User: The target is a stress-response A/B barrel domain-containing protein from Actinomycetes.

Target sequence: MITHIALFKLKDGIERSSPSVVEAEKFARAVGSHVPELVDWRVGWNMVDRDISYDFAVIGVLPDLAALEKYQANAFHQESVQKWREISDWVVADLEDS

Starting nanobody: QVQLVESGGGVVQPGRSLRLSCAASGSTDSIDAMGWYRQAPGKQRELVASIIIGIDYINYADSVKGRFTISRDNSKNTMYLQMNSLKPEDTAVYYCYATVEYDDSSRPNYIRTYWGQGTQVTVSS

A model of the two together, with the target as the first chain:
Amino acid sequence: MITHIALFKLKDGIERSSPSVVEAEKFARAVGSHVPELVDWRVGWNMVDRDISYDFAVIGVLPDLAALEKYQANAFHQESVQKWREISDWVVADLEDS
Amino acid sequence: QVQLVESGGGVVQPGRSLRLSCAASGSTDSIDAMGWYRQAPGKQRELVASIIIGIDYINYADSVKGRFTISRDNSKNTMYLQMNSLKPEDTAVYYCYATVEYDDSSRPNYIRTYWGQGTQVTVSS
């Protein structure tokens, strides 16, 4: 099992309520049903504001590296990534679970 | 909770049409997306078509573009899949799905997918 984590920080001047962010969030929510390899899918906005905080997070669980490659190559997921690229910067981590 | 009931499957000859329906009930106001998956014997399930609620986005698999049309009647909480020019390779069990934010205080922000029981579509001469 692999736990995929992405943390997004909205670019300067972009508000959470803007139409582009609302659209990007709806795409991110739908990734869970558009990538059949995903075992679990969780998304959410940051609720604790610290200097090191990011704004939005996604967490996906995949069975193995082959599934992670299919997730990365998935056309709907890539469209979601394009929406987020317009409004944010992000970092990723992939953890091995036993 | 969301419950989904499919109907409209059957056996048809190649080139004919079918219309699938998916009636949603329960907490339908919280649905983020709806769509159809299909699974043929011995194959992995595949996404056929989807709608993201609240934005103007409809997605189709390349294999069905131009032949299938997904639509939704909000007044009846019902989604449809119009399947035209059916081919033998369209033979599968078709599953309606809907995604909602899981409202369980122990698992906040989880996205949950609800599935129907499936309806068989068979295209054969």

Advisor: All structures and effects here come from computational predictions of the interface, and none has been confirmed by experiment.

User: Numbering each chain sequentially, what does Asn109Met do in the binder's CDR3?

Advisor: It is expected to hurt. Asn109 forms a backbone-to-backbone hydrogen bond with target Val43 and rests against Val43 and Gly44. The mutant has no reliable docking position. Methionine keeps the same backbone groups, so its longer side chain may fit poorly beside this target strand.

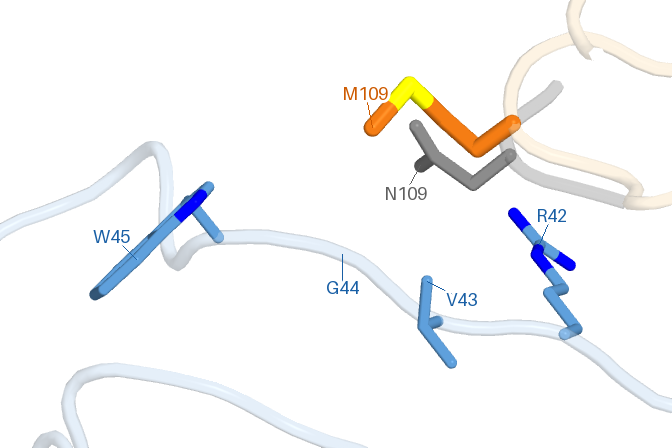
Asn109Met, with the old side chain gray, the new one orange, and target Arg42, Val43, Gly44 and Trp45 blue. Throughout, dashed lines are the polar contacts of just the one model drawn; some don't hold up in repeat predictions, and the text doesn't count them.

User: And Ile111Asp, in the same loop?

Advisor: This is predicted to be harmful. Ile111 lies against target Arg29, Trp41 and Val43, and pairs its backbone with that of Trp41. With aspartate, the binder cannot be placed with confidence. Despite the nearby arginine, this spot probably prefers a nonpolar group to a charge.

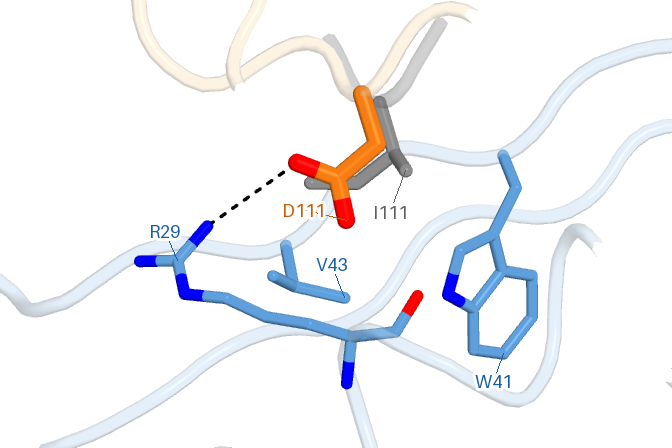
Ile111Asp beside target Arg29, Trp41 and Val43.

User: What about Ala33Val in CDR1?

Advisor: It is expected to help. Alanine only grazes target Ala30, whereas valine settles against it, plausibly filling a small gap beside the helix. Binder Asn59 also gains contact with target His34, and binder Tyr97 a hydrogen bond to target Ser33, though binder Ile111 loses touch with target Val43. This mutant becomes the working design.

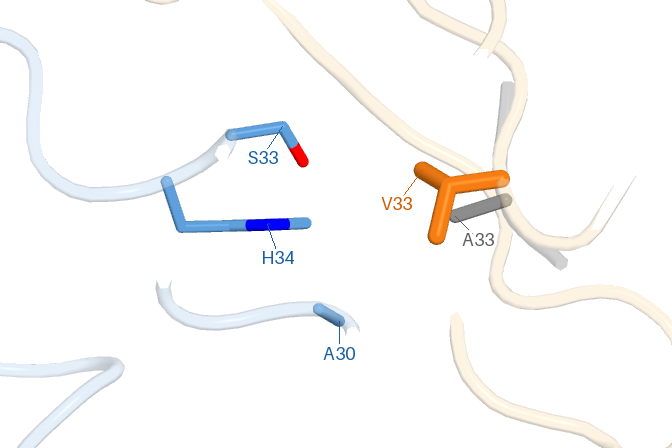
Ala33Val near target Ala30, Ser33 and His34.

User: On that background, what does Ile111Ala do?

Advisor: It is predicted to be very harmful. Isoleucine covers target Arg29 and Trp41, but alanine scarcely reaches Trp41. The salt bridge from binder Asp32 to target Arg29 disappears, as does the hydrogen bond from binder Tyr97 to target Ser33. The isoleucine's bulk may therefore steady other parts of the interface.

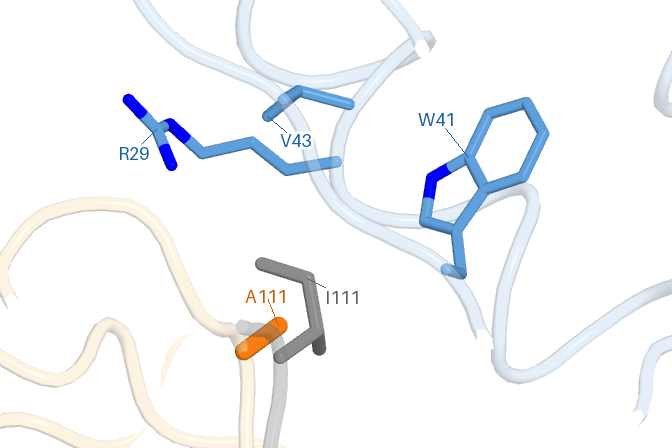
Ile111Ala with target Arg29, Trp41 and Val43.

User: How does Ser50Gln in CDR2 fare?

Advisor: Expect it to hurt badly. Ser50 sits against target His34 and hydrogen-bonds to it, while the mutant yields no dependable arrangement of the complex. Glutamine can also form hydrogen bonds, so the likely problem is its extra length.

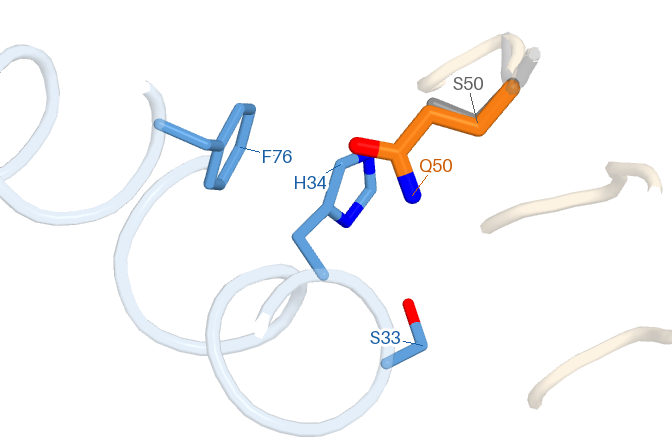
Ser50Gln, overlaid on the earlier design's pose, near target Ser33, His34 and Phe76.

User: What happens with Tyr110Ala in CDR3?

Advisor: It is predicted to be harmless, with no real gain. Tyr110 lies across target Asp40 and Arg42 and hydrogen-bonds to the arginine, whereas alanine just brushes target Trp41 and Arg42. The ring's contacts appear dispensable, though the working design keeps tyrosine.

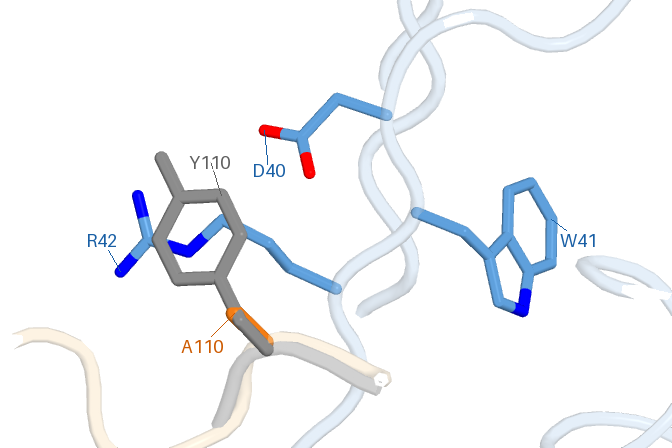
Tyr110Ala beside target Asp40, Trp41 and Arg42.

User: And Tyr102Arg, also in CDR3?

Advisor: The expected effect is neutral. Either side chain only skims target Arg29, which suggests a peripheral position. Binder Arg107 loses its salt bridge with target Asp40 at no evident cost. The mutation is not carried forward.

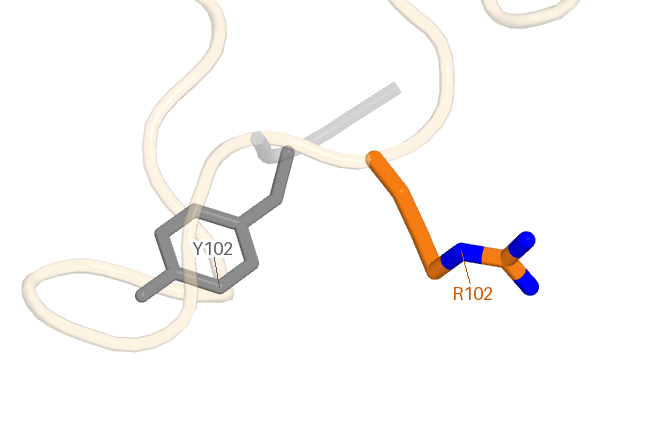
Tyr102Arg, with no target residue close enough to be drawn.

User: What does Asp32Tyr do in CDR1?

Advisor: It is expected to hurt severely. Asp32 forms a salt bridge with Arg29 on the target helix, and with tyrosine the binder's placement becomes uncertain. The lost charge, the bulky ring or both could be responsible.

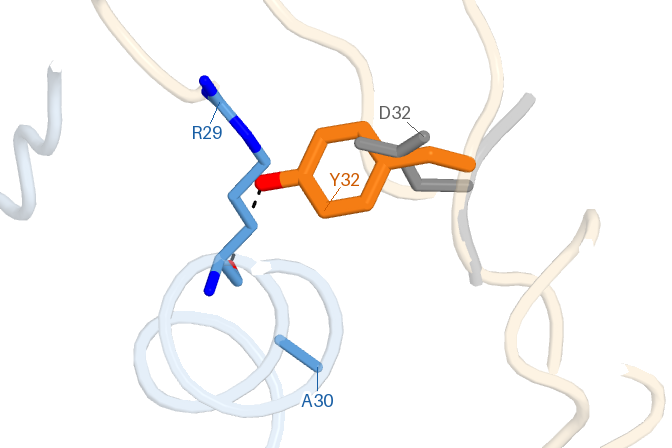
Asp32Tyr near target Arg29 and Ala30.

User: What about Asp32Pro?

Advisor: This too is predicted to be very harmful. Proline cannot make the salt bridge to target Arg29, and no convincing complex emerges. It also restricts the backbone, so a change in loop shape may add to the damage.

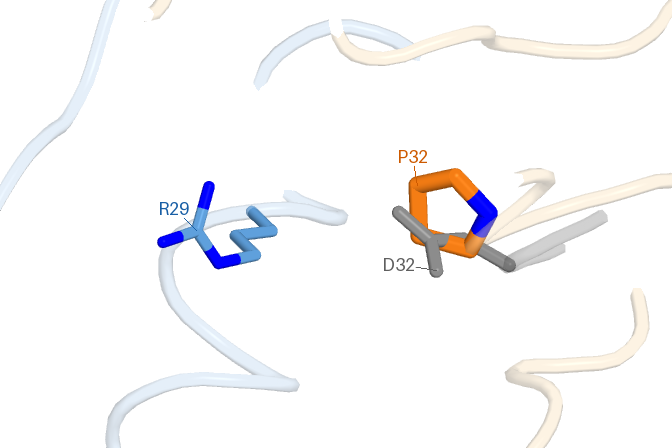
Asp32Pro next to target Arg29.

User: Back in CDR3, how does Ile111Phe do?

Advisor: It is expected to hurt. Phenylalanine retains contact with target Arg29 and Trp41 and reaches Val43, while binder Ile52 gains contact with target Lys26. However, the backbone hydrogen bond to target Trp41 is gone, along with the bond from binder Tyr97 to target Ser33. The larger ring may push the backbones out of alignment.

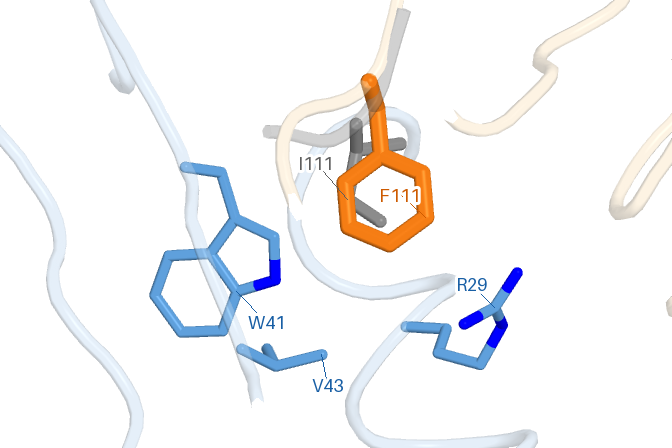
Ile111Phe among target Arg29, Trp41 and Val43.

User: And Ile52Lys in CDR2?

Advisor: That mutation is predicted to be highly harmful. Ile52 nestles into a hydrophobic patch formed by target Phe27, Ala30 and Phe76. The mutant has no trustworthy binding mode, probably because burying lysine's charge among these side chains is costly.

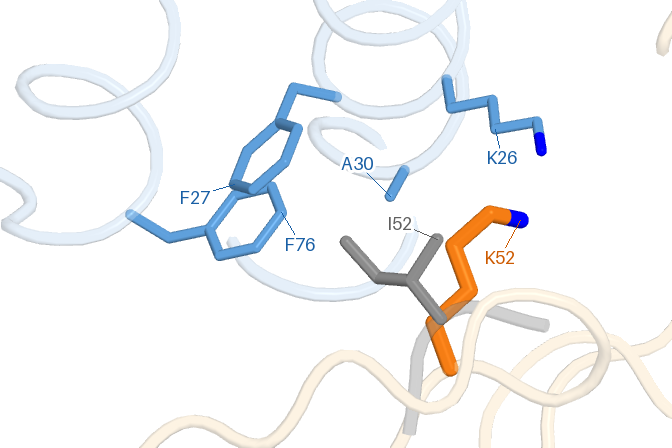
Ile52Lys with target Lys26, Phe27, Ala30 and Phe76.

User: What is the effect of Tyr110Glu in CDR3?

Advisor: It is predicted to be harmless. Tyrosine's contacts with target Asp40 and Arg42 give way to a negative charge near Asp40. Like charges ordinarily repel, so the contacts alone don't explain the tolerance, but it agrees with the alanine result. The working design stays as it is.

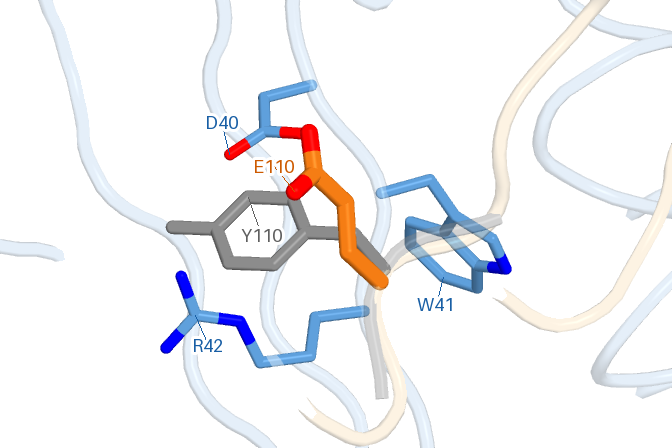
Tyr110Glu near target Asp40, Trp41 and Arg42.

User: How about Asp32Ser in CDR1?

Advisor: It is expected to hurt a great deal. Serine loses the salt bridge to target Arg29 and makes no lasting contact of its own. Binder Ile52 also parts from target Phe27, binder Tyr97 loses its hydrogen bond to target Ser33, and binder Arg107 its salt bridge to target Asp40. Since small, bulky and rigid replacements all fare poorly, the negative charge is probably what matters.

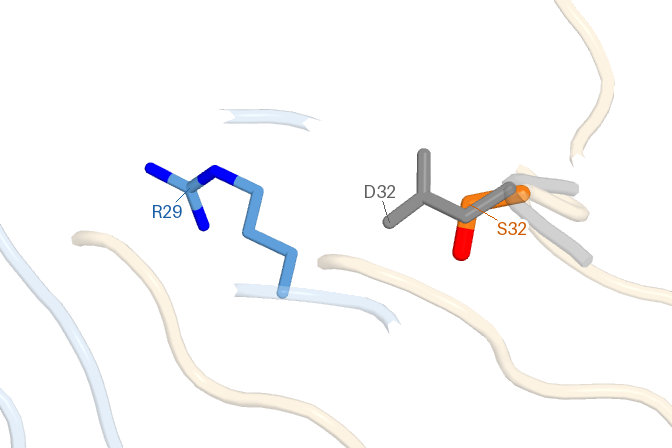
Asp32Ser beside target Arg29.

User: And Ile111Ser in CDR3?

Advisor: The prediction is that it is very harmful. In place of isoleucine's contacts with target Arg29 and Trp41, serine makes only a glancing one with Trp41. The salt bridges from binder Asp32 and Arg107 vanish, as does binder Tyr97's hydrogen bond. Together, the mutants at position 111 suggest a need for both nonpolar bulk and a particular shape.

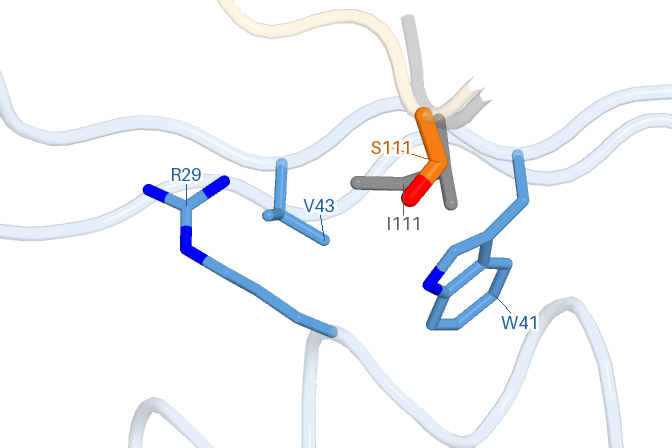
Ile111Ser with target Arg29, Trp41 and Val43.

User: What does Ile52Val do in CDR2?

Advisor: It is expected to hurt. Valine still meets target Ala30 and Phe76 but no longer reaches Phe27, and a new contact between binder Ile55 and target Glu23 does not compensate. Isoleucine's extra carbon seems to let it span the patch.

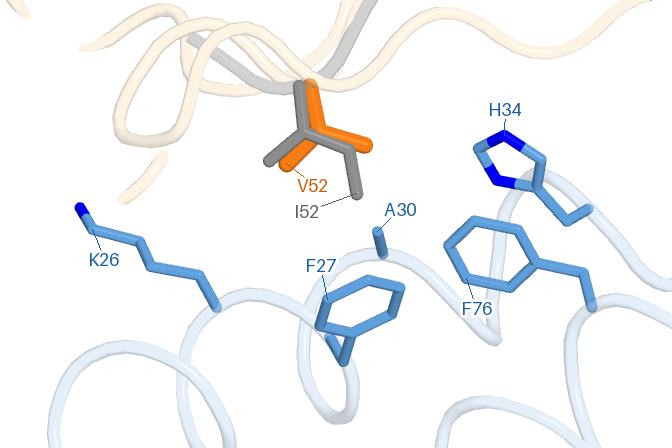
Ile52Val near target Phe27, Ala30 and Phe76.

User: What about Glu101Tyr in CDR3?

Advisor: This is predicted to be helpful, and it joins Ala33Val in the working design. Both glutamate and tyrosine lean on target Arg29. Binder Asp32 gains a salt bridge with target Lys26, while binder Arg107 and Tyr110 lose their links to target Asp40, and binder Asn109 its backbone bond to target Val43. An aromatic ring may cover the arginine better, but these mixed changes leave the cause unclear.

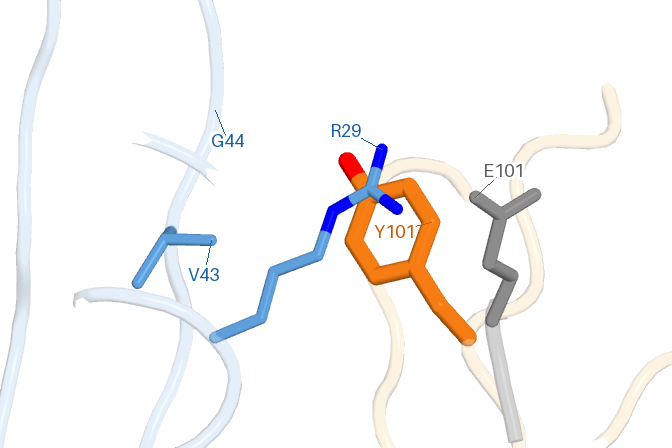
Glu101Tyr beside target Arg29, Val43 and Gly44.

User: And Thr113Ile, further along CDR3?

Advisor: It is expected to help, and it is carried forward. Threonine has no consistent contact with the target, whereas isoleucine rests on target Ser33, plausibly extending the covered surface of the helix. Binder Tyr101 now touches target Val43 and hydrogen-bonds to its backbone, and binder Asn109 regains its own backbone bond there.

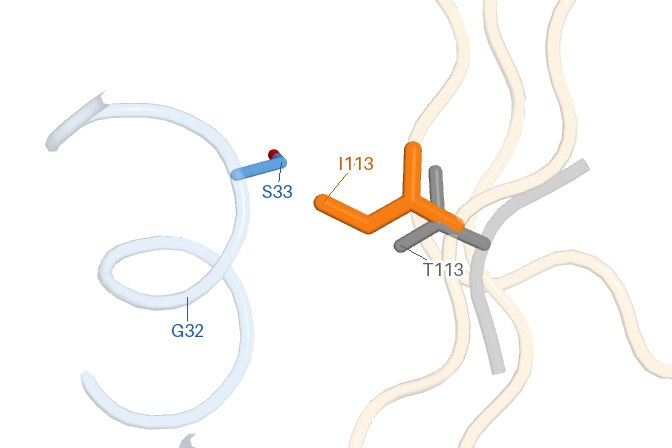
Thr113Ile near target Gly32 and Ser33.

User: Which design comes out best overall?

Advisor: The one combining Ala33Val, Glu101Tyr and Thr113Ile. It is predicted to be far better than the starting nanobody, and its interface is modelled with confidence.

Its sequence: QVQLVESGGGVVQPGRSLRLSCAASGSTDSIDVMGWYRQAPGKQRELVASIIIGIDYINYADSVKGRFTISRDNSKNTMYLQMNSLKPEDTAVYYCYATVYYDDSSRPNYIRIYWGQGTQVTVSS

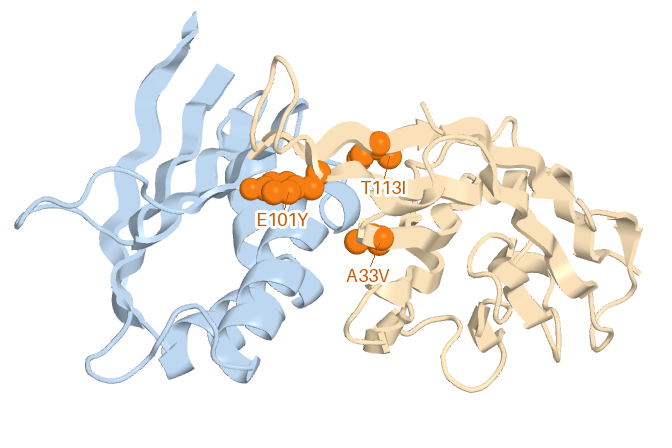
The whole final complex, with the target pale blue, the binder pale orange, and the side chains changed from the start as orange spheres.

User: What does this target want from a binder?

Advisor: The predictions favor a binder that covers the target helix from Lys26 to His34 and pairs with the strand around Trp41 and Val43. On the helix side, they favor aspartate at binder position 32 for target Arg29 and Lys26, a small hydrogen-bonding serine at 50 for target His34, and isoleucine at 52 for target Phe27, Ala30 and Phe76. Along the strand, binder Asn109 and Ile111 supply backbone hydrogen bonds, and their side chains appear to matter too.

The predictions also favor branched nonpolar residues at binder positions 33 and 113, and tyrosine at 101 against target Arg29 and Val43. Binder positions 102 and 110 tolerate the replacements tried.

The changes they disfavor are removing the charge at 32, lengthening the side chain at 50 or 109, shortening or charging 52, and making 111 small, polar or aromatic.